Side-chain substitutions in a minibinder against a MarR family regulator

The site on this MarR family transcriptional regulator, from the Bacteroidota/Chlorobiota group, sets aliphatic and aromatic side chains beside charged ones on a mostly helical surface. A binder, here a 72-residue minibinder, must cover nonpolar groups without stranding polar ones away from water. All structures and binding effects described here are computed, and none is measured.

Target sequence: MGVKKNEKSGERCALQEILGIIGGKWSMSIIYALFSGKKRFSELERMVPNINTRMLVKELKNMEANGIVKREVFATVPPTVEYTLTTKGEKLEPIINELYKWGLEYVN

Starting binder sequence: RRRRAAENKARLDEFIERLARRAVRRLARADGIDPETFRASPDGRRLLSLYRELKQVFRRFLAQMFGEDFFN

Predicted structure:
């Protein structure tokens, strides 16, 4: 009678939470682009293959809501907006880097 | 080369299957049942569905990073 049922729920919940963070079509690529430091919206749009403006807005809003990305607005003319990873977002770096390294092994 | 793309697809499938198999073994042991019984259960099917979703997420990321022909 000593088997804990919480392990089953905990693992499924953690996987569901991770998928909510990285499951967007471009989410992992946006996070990867931010590992090198803060980026402006236009820089991210150029760095992330085949993303359009509307989808980048949607993905960044989701990541901001999940505490993965921080958005800062500066009073320049015109206003400057910059995106960075939060501490929570930076914790994804080992996972995403390992997948990237795995893919590199199989590139021409 | 389409042969290389098919190999990459198989490699990703295997990678995800290894992750799913480890999780199935751990959760089946916690429930005191064998892994195949767990896989067939509603909980097992839900878990496997999440790993299939994870595979698609990884596939999209790798295709974005290394080109659509990585898997095609």
């Amino acid at each position: 009678m000593g088997v804990k049922k919480n392990e089953k729920s905990g693992e499924r919940c953690a996987l569901q939470e991770i998928l909510g963070i990285i499951g967007g079509k471009w989410s992992m690529s946006i996070i990867y682009a931010l590992f090198s430091g803060k980026k402006r919206f236009s820089e991210l749009e150029r760095m992330v293959p085949n993303i359009n403006t509307r989808m980048l807005v949607k993905e960044l809003k989701n990541m901001e809501a999940n505490g993965i990305v921080k958005r800062e607005v500066f009073a320049t003319v015109p206003p400057t907006v910059e995106y960075t990873l939060t501490t929570k977002g930076e914790k994804l770096e080992p996972i995403i880097n390992e997948l990237y390294k795995w893919g590199l092994e199989y590139v021409n | 080369r389409r042969r290389r793309a098919a190999e990459n697809k198989a490699r990703l499938d295997e990678f995800i299957e290894r992750l799913a198999r480890r999780a199935v073994r751990r959760l089946a042991r916690a429930d005191g049942i064998d892994p195949e019984t767990f896989r067939a259960s509603p909980d097992g099917r839900r878990l496997l569905s999440l790993y299939r979703e994870l595979k698609q997420v990884f596939r999209r990321f790798l295709a974005q990073m290394f080109g659509e022909d990585f898997f095609n």

Each variant is made from the running best, initially the starting design, and compared with it. Substituted residues are always the binder's, and the residues they touch are the target's.

The first variant has valine in place of Asn8, leucine in place of Phe15, glutamine in place of Asp43 and tryptophan in place of Tyr51. Asn8 grazes Trp102 and Tyr106, Phe15 has no lasting contact, Asp43 forms a salt bridge with Lys8, and Tyr51 rests on target Leu15. Predicted affinity is about the same, and the starting design stays. Gln43 loses the bridge, but binder Leu15 reaches Trp102 and binder Arg11 pairs with Glu105, so gains may offset losses.

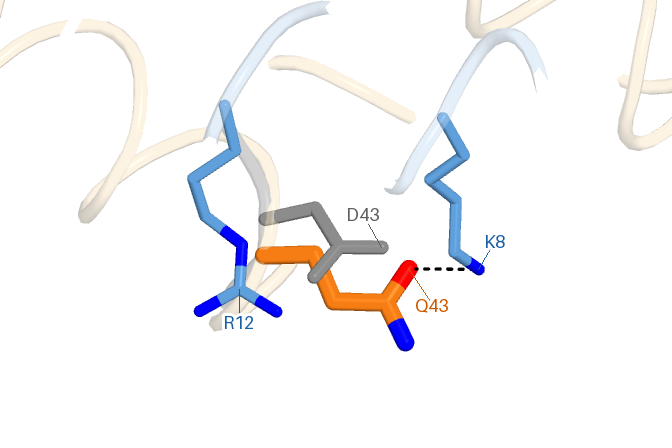
Glutamine in place of Asp43 beside target Lys8 and Arg12, with the old side chain gray, the new one orange and target residues blue. Throughout, dashed lines are the polar contacts of just the one model drawn; the text goes by what most predictions agree on, which may be fewer bonds.

Next come leucine in place of Ala30, phenylalanine in place of Leu50 and glutamine in place of Met65. Ala30 brushes Lys4 and Glu7, Leu50 lies across target Arg12, Leu15, Gln16 and Leu19, and Met65 meets Tyr32 and Tyr100. The variant is a comparable predicted binder and is not kept. Phe50 retains only the leucines, while Gln65 exchanges Tyr32 for a possibly compensating hydrogen bond to Ser29.

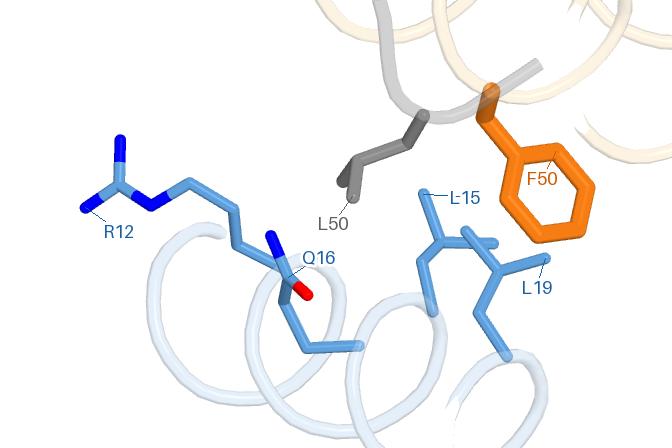
Phenylalanine in place of Leu50, with target Arg12, Leu15, Gln16 and Leu19.

Phenylalanine in place of Leu12 accompanies alanine in place of Ser49 and arginine in place of Glu53. Leu12 grazes Trp102, Ser49 has no regular partner, and Glu53 leans on Leu19. With predicted affinity essentially unchanged, the running best stands. Phe12 settles against Trp102, and Arg53 keeps Leu19, suggesting that this contact uses the side chain's carbons regardless of charge.

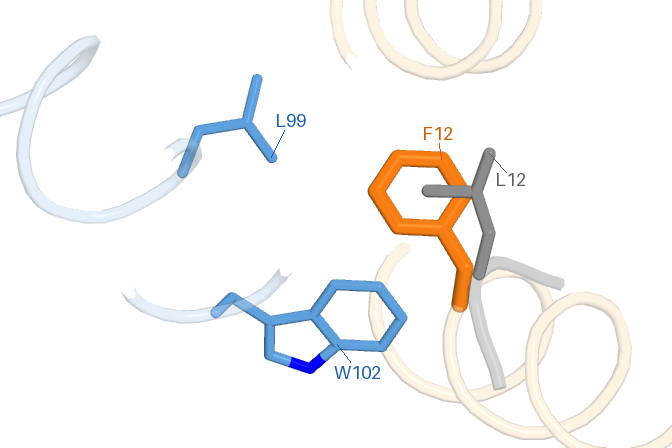
Phenylalanine in place of Leu12, with target Leu99 and Trp102.

Tryptophan in place of Asp31 changes a residue that lies against Lys8 and pairs with its charge. Predicted affinity is similar, and the substitution is dropped. Trp31 only skims Val3, Asn6 and Glu7, so this salt bridge appears dispensable.

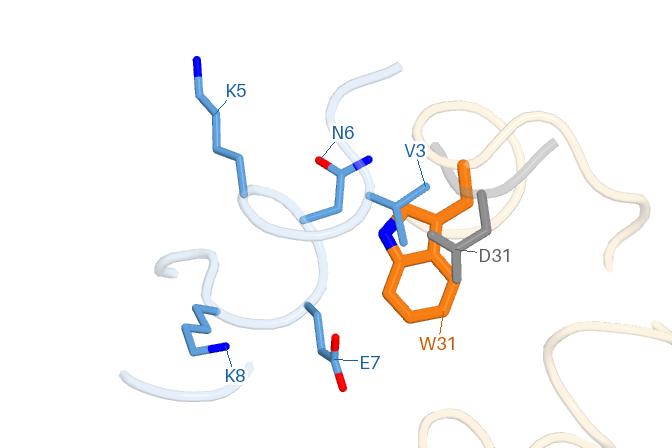
Tryptophan in place of Asp31, with target Val3, Asn6, Glu7 and Lys8.

Proline in place of Ala23 alters a position in binder helix 1 that lightly touches Glu11. Predicted affinity is higher, making this the running best. Pro23 sits more closely against Glu11 and binder Phe15 now meets Trp102, although binder Asp31 loses its packing against Lys8. Proline restricts the backbone and may adjust how the helix lies on the target.

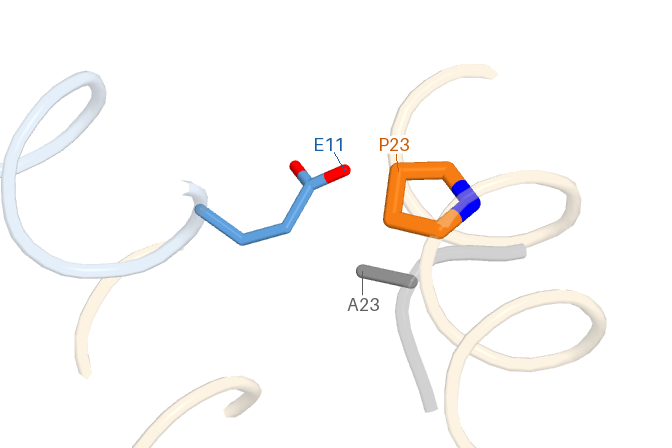
Proline in place of Ala23, with target Glu11.

The next variant has leucine in place of Phe15 and, in helix 3, glutamine in place of Glu53, isoleucine in place of Val57 and asparagine in place of Arg60. Phe15 touches Leu99 and Trp102, Glu53 touches Leu19, and Val57 covers Ile22, Gly23 and Met28. Arg60 lies along Lys25 and hydrogen-bonds to the Gly23 backbone. This is a better predicted binder, and all four substitutions carry forward. Gln53 and Ile57 keep the same partners, binder Leu15 keeps Trp102, Asn60 merely grazes Lys25, and binder Gln64 gains Pro49. The larger isoleucine may fill its nonpolar patch better, but its contribution is not isolated.

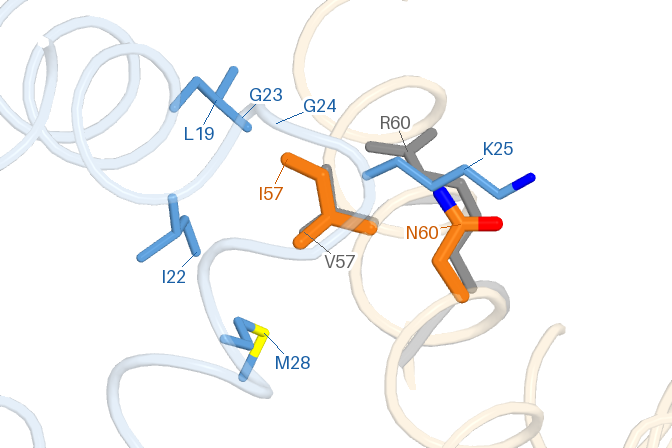
Isoleucine in place of Val57 and asparagine in place of Arg60, with target Ile22, Gly23, Lys25 and Met28.

Tyrosine in place of Arg11 comes with glutamate in place of Ile57 and isoleucine in place of Met65. Arg11 rests on Trp102 and Tyr106, Ile57 on Ile22, Gly23 and Met28, and Met65 on Ser29, Tyr32 and Tyr100. Predicted affinity is lower, and the set is discarded. Tyr11 loses Tyr106, Glu57 loses Met28, and Ile65 touches Pro49 and Tyr100. Placing a carboxylate against nonpolar groups is one plausible cost among several.

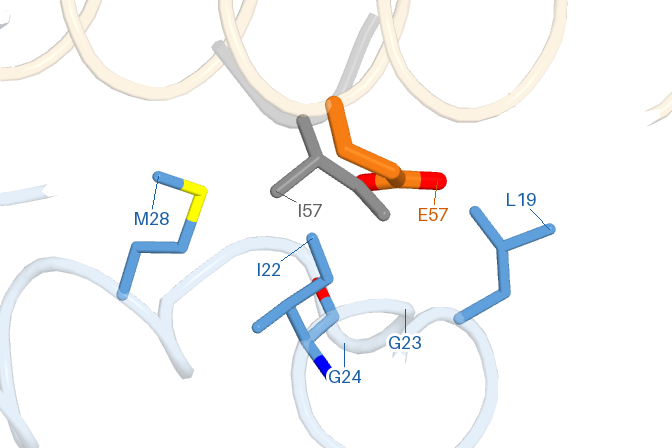
Glutamate in place of Ile57, with target Ile22, Gly23 and Met28.

Another variant has histidine in place of Arg26, leucine in place of Phe61 and tryptophan in place of Leu62. Arg26 touches target Glu7 and pairs with Glu11. Phe61 sits among Met28, Ser29, Tyr32, Ile96, Leu99 and Tyr100, while Leu62 meets Leu99 and Trp102. The result is a far poorer predicted binder and is set aside. It cannot be placed reliably on the target, so its contacts are unknown. Leucine may underfill the space left by the ring, or tryptophan may crowd its neighbours.

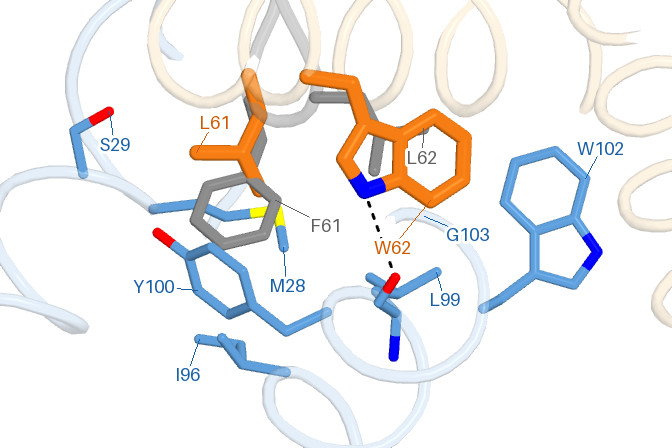
Leucine in place of Phe61 and tryptophan in place of Leu62, with target Met28, Ile96, Leu99, Tyr100 and Trp102.

Methionine in place of Leu12 joins valine in place of Asp43 and tyrosine in place of Gln64. Leu12 contacts Trp102, Asp43 pairs with Lys8, and Gln64 touches Pro49 while hydrogen-bonding to Ser29 and the Lys25 backbone. Predicted affinity is lower, so the running best holds. Met12 keeps Trp102, Val43 gives up the salt bridge, and Tyr64 trades the glutamine's hydrogen bonds for one to the Met47 backbone. Either polar loss could contribute.

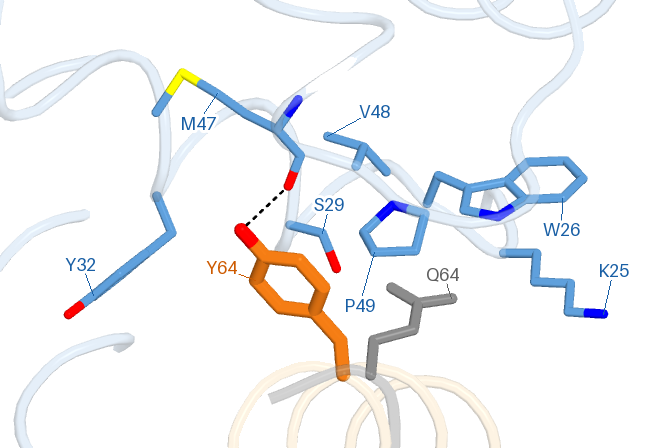
Tyrosine in place of Gln64, with target Lys25, Ser29, Met47 and Pro49.

Then come alanine in place of Pro23, leucine in place of Arg26 and glutamate in place of Gln53. In the running best, Pro23 only brushes Glu11, Arg26 pairs with Glu11 and touches target Glu7, and Gln53 meets Leu19. This poorer predicted binder is not retained. Leu26 loses contact with the target, while the other positions keep their partners. The missing salt bridge, the missing proline or added negative charge may be responsible.

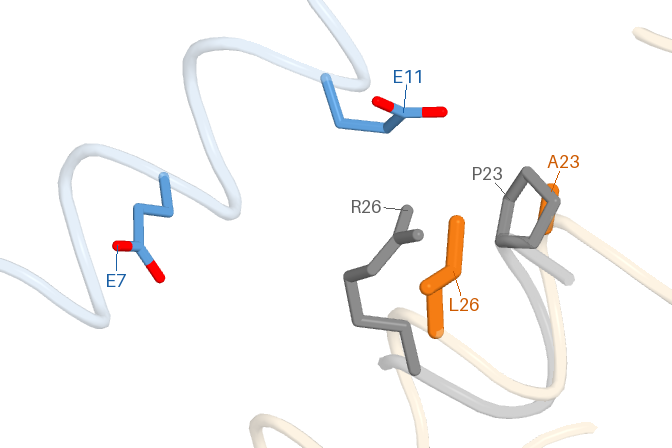
Leucine in place of Arg26 and alanine in place of Pro23, with target Glu7 and Glu11.

Tyrosine in place of Leu50 enlarges a side chain resting on target Leu15, Gln16 and Leu19. Predicted affinity stays about level, and leucine remains. Tyr50 adds Arg12 and a hydrogen bond to Gln16, and binder Asp43 pairs with Arg12, while binder Gln64 leaves Pro49. The new polar contacts may do little more than replace water.

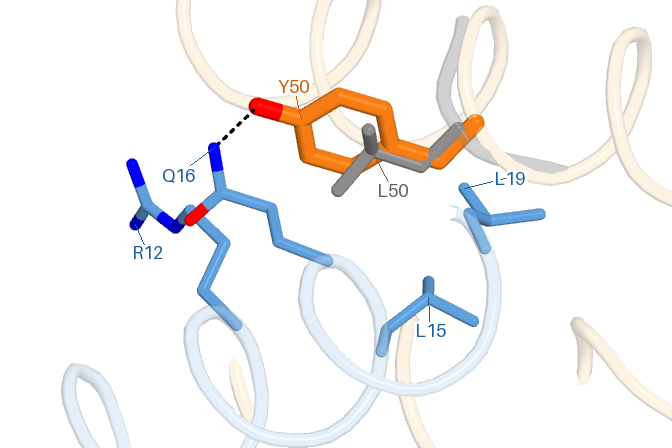
Tyrosine in place of Leu50, with target Arg12, Leu15, Gln16 and Leu19.

Arginine in place of Glu7 is combined with serine in place of Ala30 and tyrosine in place of Phe70. Binder Glu7 has no persistent partner, Ala30 makes a backbone hydrogen bond to Lys4, and Phe70, in a loop, covers Gly103, Tyr106 and Val107. Predicted affinity is higher, and the variant becomes the running best. Arg7 hydrogen-bonds to the backbone of Tyr106 and Asn108, binder Asn8 to that of Tyr106, and Tyr70, keeping its packing, to that of Gly103. Ser30 only grazes target Glu7. The new bonds plausibly secure the target's C-terminal end, though no substitution can be credited alone.

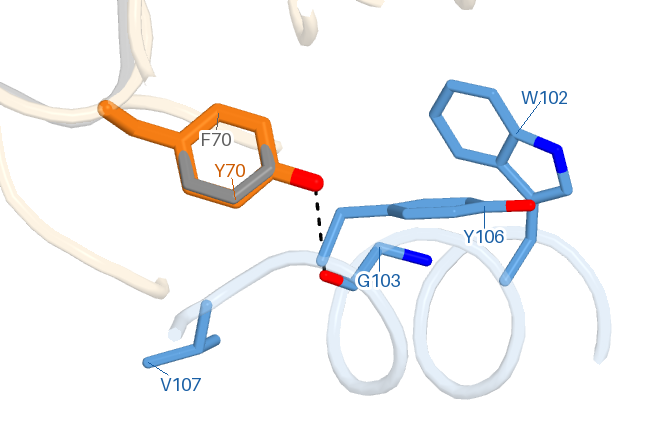
Tyrosine in place of Phe70, with target Gly103, Tyr106 and Val107.

Glutamate in place of Ser30 changes the residue grazing target Glu7. The variant is an equivalent predicted binder, so serine stays. Glu30 lies against Glu7, where repulsion between like charges may cancel the added packing.

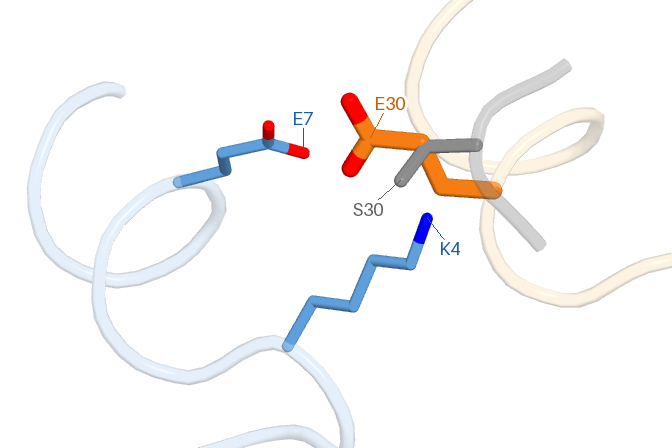
Glutamate in place of Ser30, with target Lys4 and Glu7.

Histidine in place of Pro23 alters a residue now resting on Glu11. Predicted affinity is lower, and proline is kept. His23 hydrogen-bonds to Glu11, and binder Arg11 gains polar contacts with Trp102 and Glu105. However, binder Arg7 loses its bond to Asn108, and binder Asn8 and Tyr70 lose their hold on Tyr106, suggesting a shift in how the binder sits.

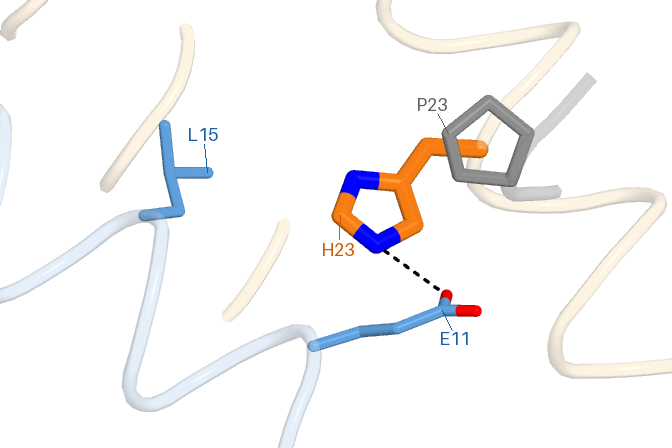
Histidine in place of Pro23, with target Glu11 and Leu15.

Glutamine in place of Pro23 changes the same contact with Glu11. It is a poorer predicted binder and is not adopted. Gln23 also hydrogen-bonds to Glu11, and binder Tyr70 again loses Tyr106. Since alanine, histidine and glutamine all trail proline, backbone shape probably matters more here than hydrogen bonding.

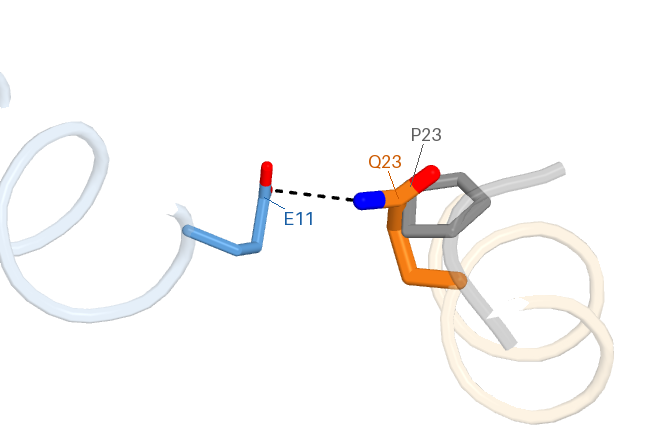
Glutamine in place of Pro23, with target Glu11.

Helix 3 next receives asparagine in place of Asp43, methionine in place of Gln53, aspartate in place of Phe58 and valine in place of Phe66. Asp43 pairs with Lys8, Gln53 touches Leu19, Phe58 meets Met28 and Leu99, and Phe66 covers Tyr100, Gly103, Leu104 and Val107. Predicted affinity is far lower, and none is kept. No dependable bound arrangement emerges. Removing both rings and bringing a charge to a nonpolar patch is the likely cause, although the effects cannot be separated.

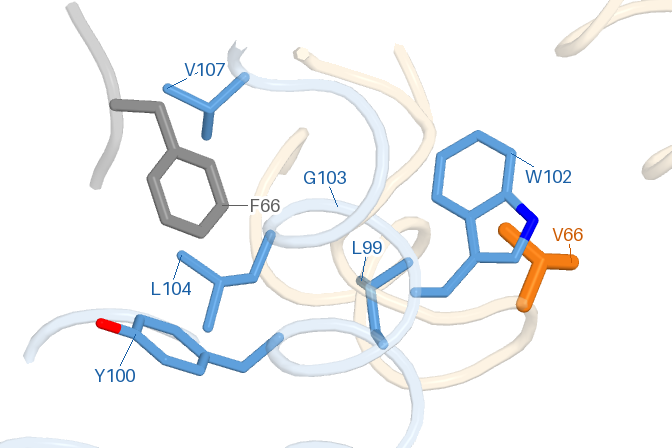
Valine in place of Phe66, overlaid on the earlier design's pose, with target Tyr100, Gly103, Leu104 and Val107.

Phenylalanine in place of Leu54 enlarges a residue touching Leu19. Predicted affinity is much the same, and the running best stands. Phe54 also reaches target Leu15, Ile18 and Ile22, but binder Tyr70 loses Tyr106, which may offset the gain.

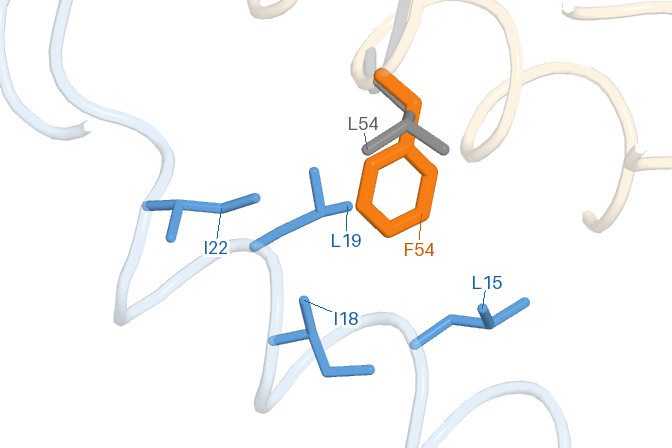
Phenylalanine in place of Leu54, with target Leu15, Ile18, Leu19 and Ile22.

The overall best design carries Arg7, Leu15, Pro23, Ser30, Gln53, Ile57, Asn60 and Tyr70. It is a far better predicted binder than the starting design, and its interface is modelled with confidence.

Final binder sequence: RRRRAARNKARLDELIERLARRPVRRLARSDGIDPETFRASPDGRRLLSLYRQLKQIFRNFLAQMFGEDYFN

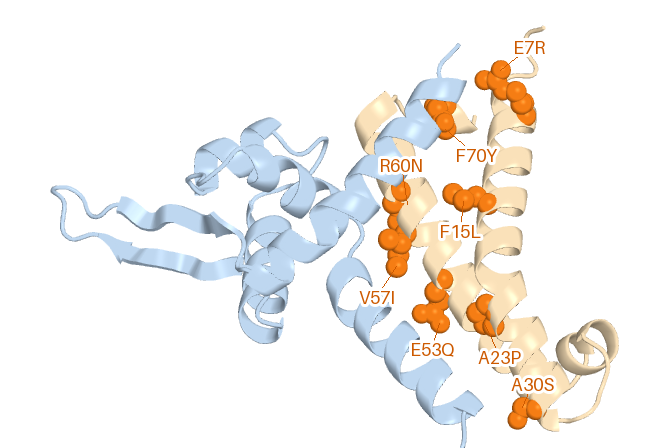
The final complex, with the target pale blue, the binder pale orange and side chains that differ from the start as orange spheres.

The predictions favor a nonpolar face on binder helix 3. Leu50, Leu54 and Ile57 cover the target from Leu15 to Met28, and Phe58, Phe61, Leu62 and Phe66 continue across Leu99, Tyr100 and Val107. Larger rings at binder positions 50 and 54 are tolerated without predicted gain. Around this face, the favored design has proline at position 23, Gln64 hydrogen-bonding to target Lys25 and Ser29, and the donors Arg7 and Tyr70 reaching the target's C-terminal backbone. The predictions argue against replacing Pro23. From combined substitutions only, they also disfavor acids at binder positions 57 and 58, smaller residues at 61 and 66, and bulky rings at 62 and 64.